# Varying a minibinder against a vacuolar ATPase F subunit

The target is the vacuolar H+-transporting two-sector ATPase F subunit from Chromatiaceae.

Target sequence: MDAVFIGDEISAAGWRLAGLQCHVPPPTSAEVTALFQRVRDEAGLVLITAELAEQLSQRLLDEALRTQSPPTLVIADIRGRRQPADLAASLKRQLGLAE

Starting binder: SILAKMLDPKGFNSYLNQLILVVFAKIKMLKKEGSKDAKKRVKDKEEYLKVLEDIAENSKSEKEALERFFDIIEEFERN

Backbone model:
Amino acid sequence: MDAVFIGDEISAAGWRLAGLQCHVPPPTSAEVTALFQRVRDEAGLVLITAELAEQLSQRLLDEALRTQSPPTLVIADIRGRRQPADLAASLKRQLGLAE
Amino acid sequence: SILAKMLDPKGFNSYLNQLILVVFAKIKMLKKEGSKDAKKRVKDKEEYLKVLEDIAENSKSEKEALERFFDIIEEFERN
């Protein structure tokens, strides 16, 4: 499974130890969008922090979350801001830990 | 186990629980692969998981958990 993390450098530290490929782009719409689109073409799972996901257009983010091709999740950064209530269930489903 | 604690909506605890879940999933996938290289990666990830679970279970606050987490990161980078 080629899992990719997109977020801030502090959050990335823990994901690197887990073995994920990590990207820490400048937090601008142009840079985050360009990276997100490239990663979607190559990765089998995309994790993006809520703070960086806010830099994407709502249309692009909604398309990614709707199509799940690749599976795409908005996750908490290391400070836990803006986490969906069902994130754990969704993550378990995407990783094959649930039915 | 620590998976039950992933329902806690706290700040750092949310990040820690997600990390624990993903590390657990990667261990499970590597064990299914069964190669010699996968077995070495399993050992490394099991050690990481054990440390993460200890932080989740034994820290008295999110601040303490975060501080202990960074101590682990610094120790890992020194080696």
């Amino acid at each position: 499974m080629d899992a990719v993390f997109i977020g801030d450098e502090i959050s990335a530290a823990g994901w690197r130890l887990a073995g994920l490929q990590c990207h820490v782009p400048p937090p601008t719409s142009a840079e985050v969008t360009a990276l997100f689109q490239r990663v979607r073409d190559e990765a089998g799972l995309v994790l993006i922090t809520a703070e960086l996901a806010e830099q994407l257009s709502q249309r692009l983010l909604d398309e990614a979350l709707r199509t799940q091709s690749p599976p795409t999740l908005v996750i908490a950064d290391i400070r836990g801001r803006r986490q969906p209530a069902d994130l754990a269930a969704s993550l378990k489903r995407q990783l094959g830990l649930a039915e | 186990s620590i998976l039950a604690k992933m329902l806690d909506p706290k700040g750092f605890n949310s990040y820690l629980n997600q990390l624990i879940l993903v590390v657990f999933a990667k261990i499970k996938m590597l064990k299914k692969e069964g190669s010699k290289d996968a077995k070495k990666r399993v050992k490394d990830k099991e050690e990481y998981l054990k440390v993460l679970e200890d932080i989740a279970e034994n820290s008295k606050s999110e601040k303490e958990a975060l501080e202990r987490f960074f101590d682990i990161i610094e120790e890992f980078e020194r080696n």

All structures and binding effects described here, however plausible, are computed predictions rather than measurements.

1. L21Y/K45V performs about as well as the starting design in silico. In the binder, Leu21 of helix 2 rests against target Leu91 and Lys92, while Lys45 of helix 3 grazes target Ala18. Neither replacement keeps a stable contact, suggesting that these interactions contribute little here. The starting design remains the current lead.

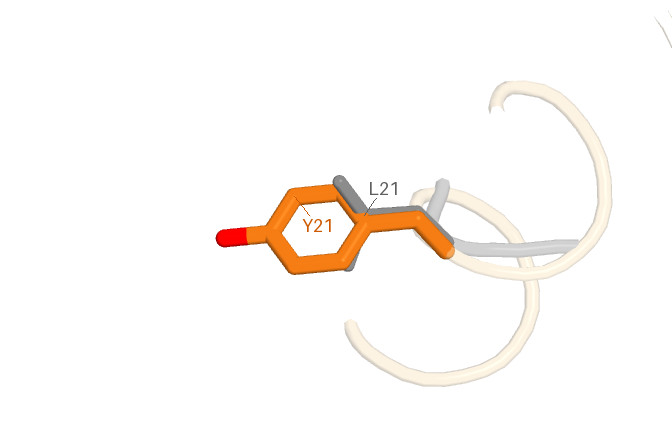
L21Y is shown with the old side chain gray and the new one orange; target residues, blue in close-ups, are too distant to appear. Dashes in these pictures mark polar contacts in a single prediction; a bond that most other predictions lack is treated as absent in the text.

2. M29W/F69L underperforms the current lead in silico. Binder position 29 touches target Met1 as either methionine or tryptophan. In binder helix 4, however, Phe69 lies against target Gly14 and Ile78, and leucine engages neither. The shorter side chain is a plausible cause, though the substitutions are not tested separately.

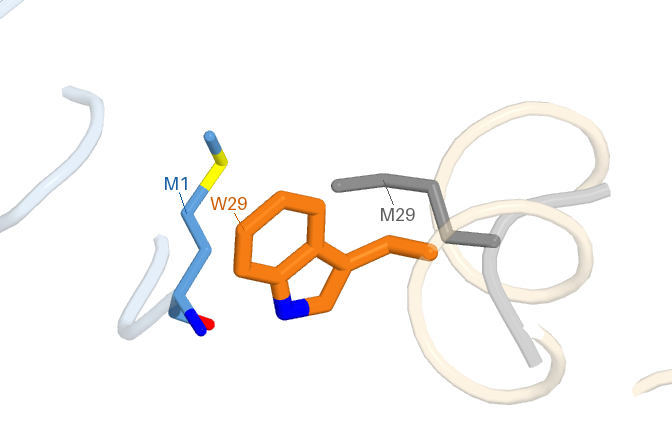
M29W is shown beside target Met1.

3. With S14K/K45L, the binder outperforms the current lead in silico. Its position 14 trades a hydrogen bond to target Gln83 for contact with target Ala76. Its Leu45 settles against target Ala18, which lysine only brushed. A nonpolar side chain should suit alanine's methyl group, but either substitution could supply the gain. Both are carried forward.

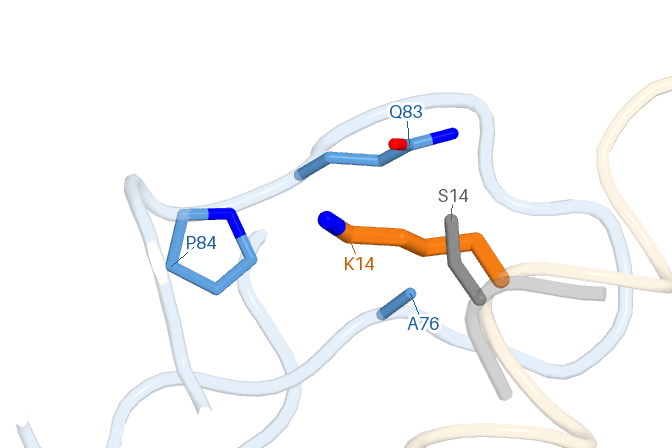
S14K appears with target Ala76, Gln83 and Pro84.

4. F70I/F76A roughly matches the current lead in silico and is not kept. Binder Ile70 loses the contacts phenylalanine made with target Ile10 and Ile78, while binder Ala76 still reaches target Leu17. Neither ring seems essential in this combination.

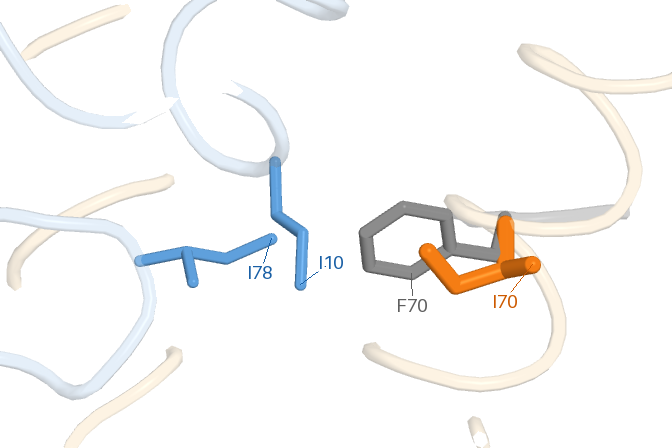
F70I is drawn with target Ile10 and Ile78.

5. Y15L/I73Y underperforms by a wide margin in silico. Binder Tyr15 normally hydrogen-bonds to the backbone of target Ser11 and Gly14 and nestles among target Ser11, Trp15, Asp77 and Ile78. Binder Ile73 meets target Ala13 and Leu17. The variant cannot be placed reliably, so the missing tyrosine at 15 and crowding at 73 are only possible explanations.

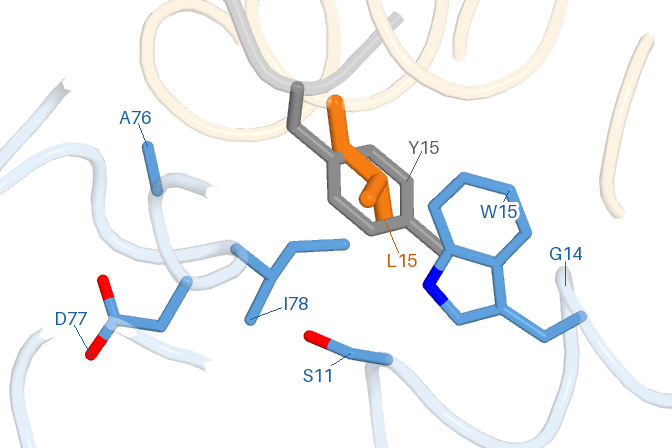
Y15L is shown among target Ser11, Gly14, Trp15 and Ile78.

6. In silico, Y15W/V22M greatly underperforms the current lead. Tryptophan is bulkier than binder Tyr15 and lacks its hydroxyl, while methionine is longer than binder Val22, which adjoins target Trp15. The pair may overfill this region, but there is no dependable bound model in which to check.

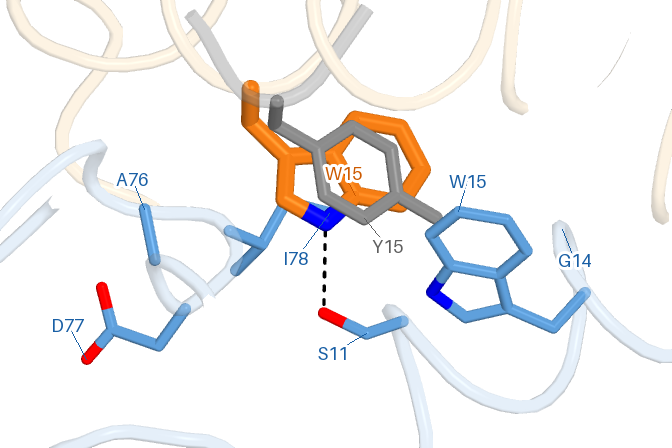
Y15W appears with target Ser11, Gly14, Trp15 and Ile78.

7. The variant D8Y/Y48F underperforms in silico. Binder loop position 8 has no lasting target contact in either form. Binder Tyr48 hydrogen-bonds to the backbone of target Gly14 and touches target Leu17 and Ala18, whereas phenylalanine retains only Leu17. This points to a useful hydroxyl, whose loss the added contacts along binder helix 2 apparently do not offset.

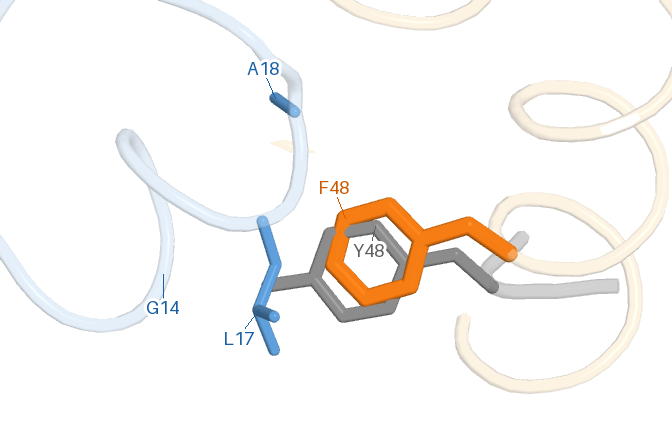
Y48F is shown with target Gly14, Leu17 and Ala18.

8. L21V/V22I leaves performance essentially unchanged in silico. Binder position 21 stays disengaged from the target, and binder Ile22 meets target Trp15 as valine does. A slightly larger side chain with the same branching near the backbone appears tolerable at 22. The current lead stands.

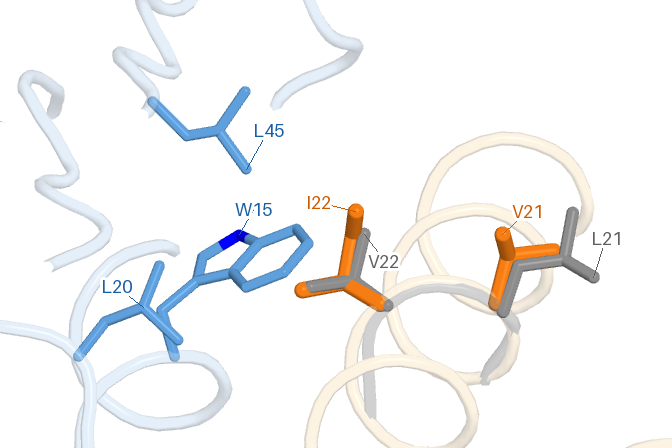
L21V/V22I is drawn with target Trp15, Leu20 and Leu45.

9. D8T/F69I underperforms severely in silico. Binder position 8 again forms no persistent contact, while binder Ile69 gives up phenylalanine's contacts with target Gly14 and Ile78. Glycine has no side chain, so a flat ring can lie close to its backbone, a fit that isoleucine and leucine may both be unable to reproduce.

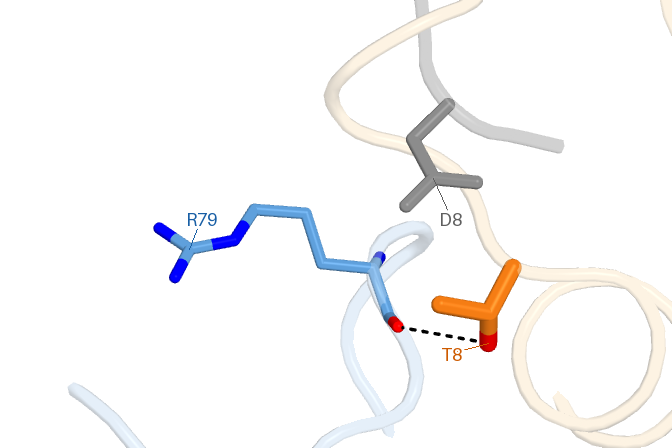
D8T appears with target Arg79.

10. The pair L7F/F70I underperforms in silico. Binder Phe7 keeps leucine's contact with target Ile10 and adds target Ile78, but binder Ile70 loses both, and binder Leu66 also parts from Ile78. Since F70I is tolerated alongside F76A, the cost may come from the larger loop residue or from the combination.

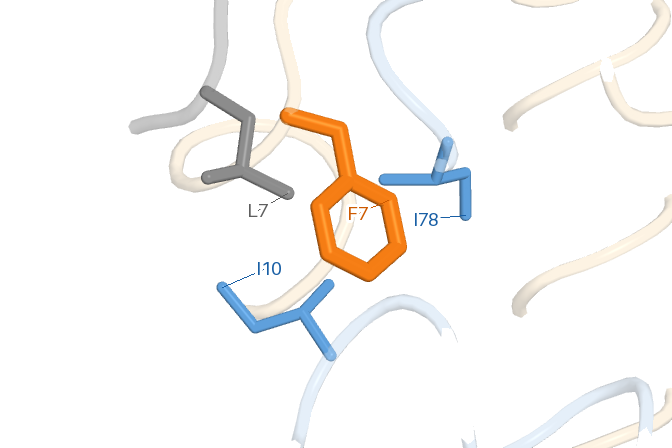
L7F is shown beside target Ile10 and Ile78.

11. Y15F/F69Y underperforms the current lead in silico. Binder Phe15 preserves the ring's contacts but loses the hydrogen bonds to target Ser11 and Gly14. Binder Tyr69 gains a bond to the backbone of that same glycine and still touches target Ile78. A hydroxyl at 69 apparently cannot stand in for one at 15, and may carry its own cost.

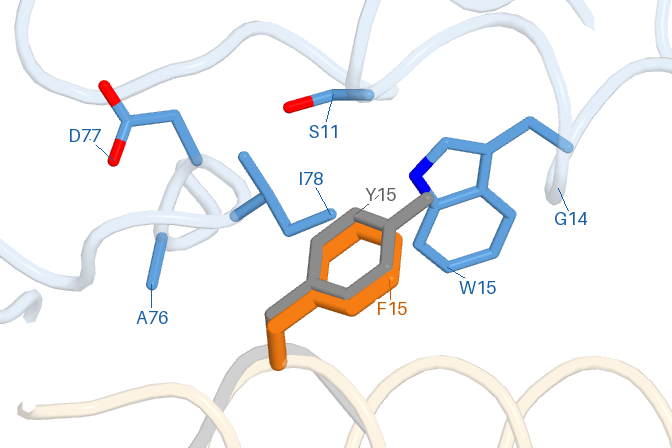
Y15F is drawn among target Ser11, Gly14, Trp15 and Ile78.

12. With A25F/F69S, the binder heavily underperforms in silico. Its Phe25 reaches target Leu91, Lys92 and Leu97, where alanine had no stable contact. Its small, polar Ser69, however, loses target Gly14 and Ile78. Together with the other replacements at 69, this suggests that the phenyl ring matters, although Phe25 could also be harmful.

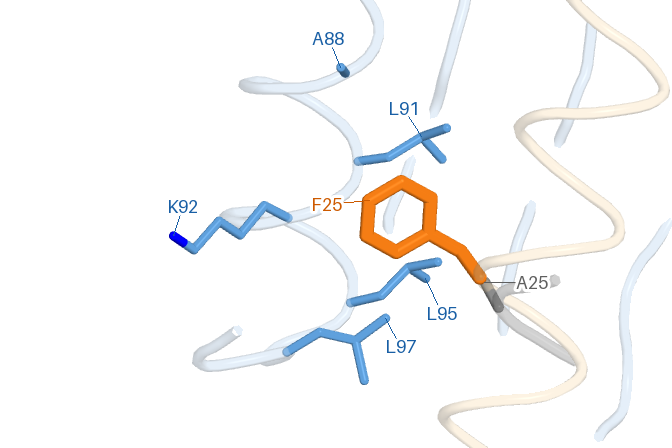
A25F appears with target Leu91, Lys92, Leu95 and Leu97.

13. L19K/V22L underperforms drastically in silico. In the current lead, binder Leu19 lies against target Gly14 and Trp15, and binder Val22 shares that tryptophan. Burying a lysine charge there would probably be costly, and leucine changes the shape at 22. The variant's placement is too uncertain to confirm either explanation.

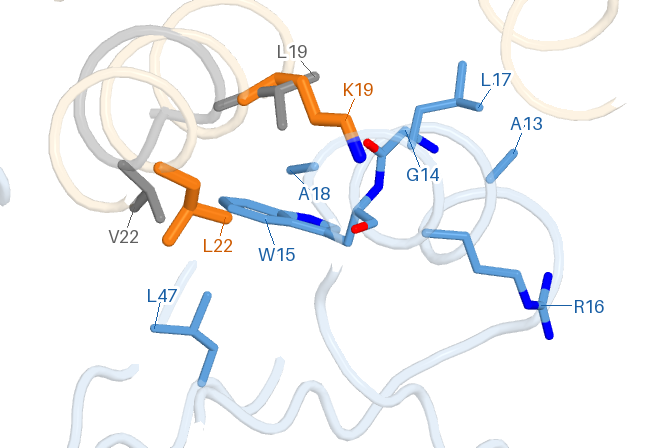
L19K/V22L is overlaid on the earlier design's pose, with target Gly14, Trp15 and Ala18.

14. In silico, K10N/F12V underperforms the current lead. Neither lysine nor asparagine at binder position 10 engages the target consistently. Binder Phe12 leans on target Ile78, which valine scarcely reaches. Reduced coverage of this hydrophobic residue is a likely cause, and binder Leu7 also loses target Ile10.

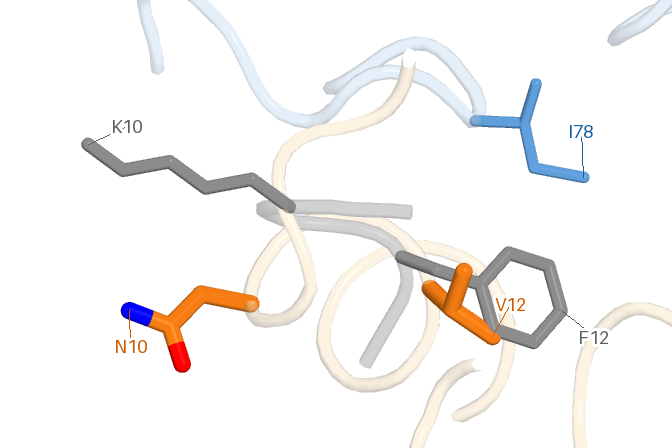
K10N/F12V is shown with target Ile78.

15. K26M/F76A outperforms the current lead in silico. Binder Lys26 only skims target Ala18, Gly19 and Leu20, whereas the flexible, uncharged methionine fits against target Met1 and Leu20. Binder Ala76 retains target Leu17. Elsewhere, binder helix 2 gains contacts with target Ala76, Leu91 and Leu95, while binder Leu66 and Phe69 lose target Ile78. A better hydrophobic match at 26 is plausible, but its effect is not isolated. Both substitutions are carried forward.

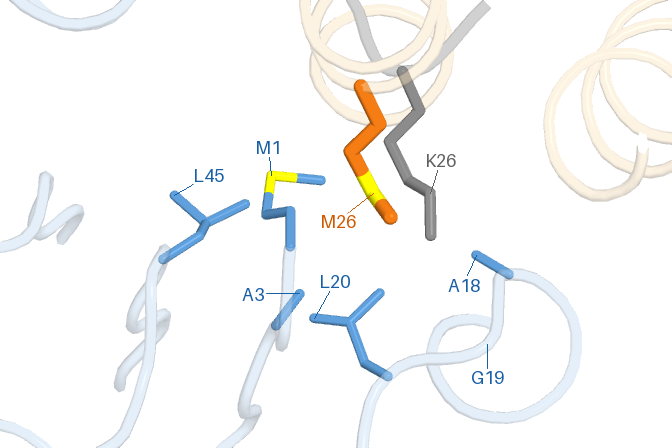
K26M appears with target Met1, Ala18, Gly19 and Leu20.

16. K28S/L45Y greatly underperforms the current lead in silico. Binder Ser28 loses the longer lysine's contact with target Leu97. Binder Tyr45 stays against target Ala18 and adds a hydrogen bond to its backbone, yet binder Leu30 and Glu33 both lose target Met1. Shortening at 28, extra bulk at 45 or both may unsettle this end of the interface.

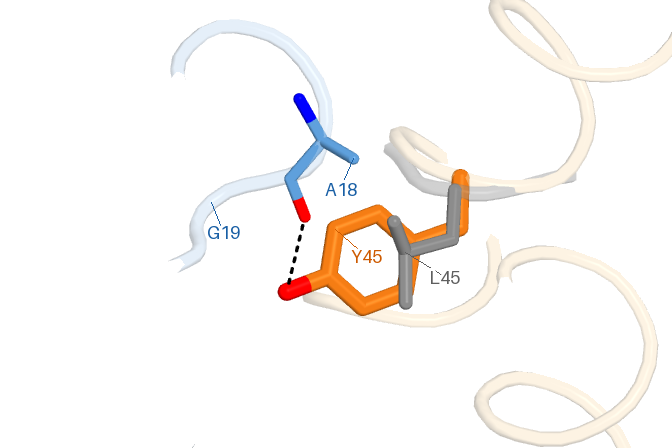
L45Y is drawn with target Ala18 and Gly19.

The best design overall is variant 15, which carries S14K/K26M/K45L/F76A. It far outperforms the starting design in silico, and its interface is predicted with confidence.

Final binder: SILAKMLDPKGFNKYLNQLILVVFAMIKMLKKEGSKDAKKRVKDLEEYLKVLEDIAENSKSEKEALERFFDIIEEAERN

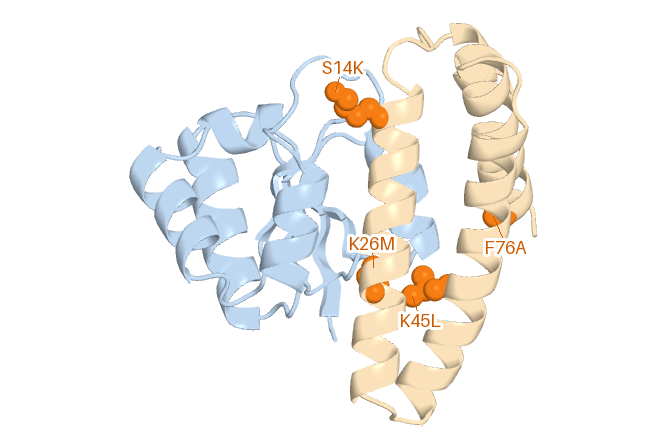
The final complex shows the target in pale blue and the binder in pale orange, with side chains that differ from the start as orange spheres.

The predictions favor a largely hydrophobic binder face, anchored by hydrogen bonds to the target backbone. Around the target helix spanning Ile10 to Ala18, the preferred binder residues are tyrosines at 15 and 48 for those bonds, leucine at 19 and phenylalanine at 69 against target Gly14, and valine or isoleucine at 22 against target Trp15. Binder Ile73 covers target Ala13 and Leu17, while binder Phe12 covers Ile78 in a target loop.

Around that core, the predictions favor nonpolar binder residues at 26 and 45: methionine toward target Met1 and Leu20, and leucine toward target Ala18. These come paired, respectively, with binder Ala76 and Lys14, the latter hydrogen-bonding to target Gln83 in the final model. A long side chain at binder position 28 reaches target Leu97, while binder positions 21 and 76 appear more permissive.

With the caveat that every variant changes two residues, the predictions argue against removing the binder's tyrosine hydroxyls at 15 and 48, replacing its Phe69, shrinking its Phe12, or placing a charge at 19 or a bulky ring at 45. They favor keeping the aromatic core intact while improving the nonpolar fit around it.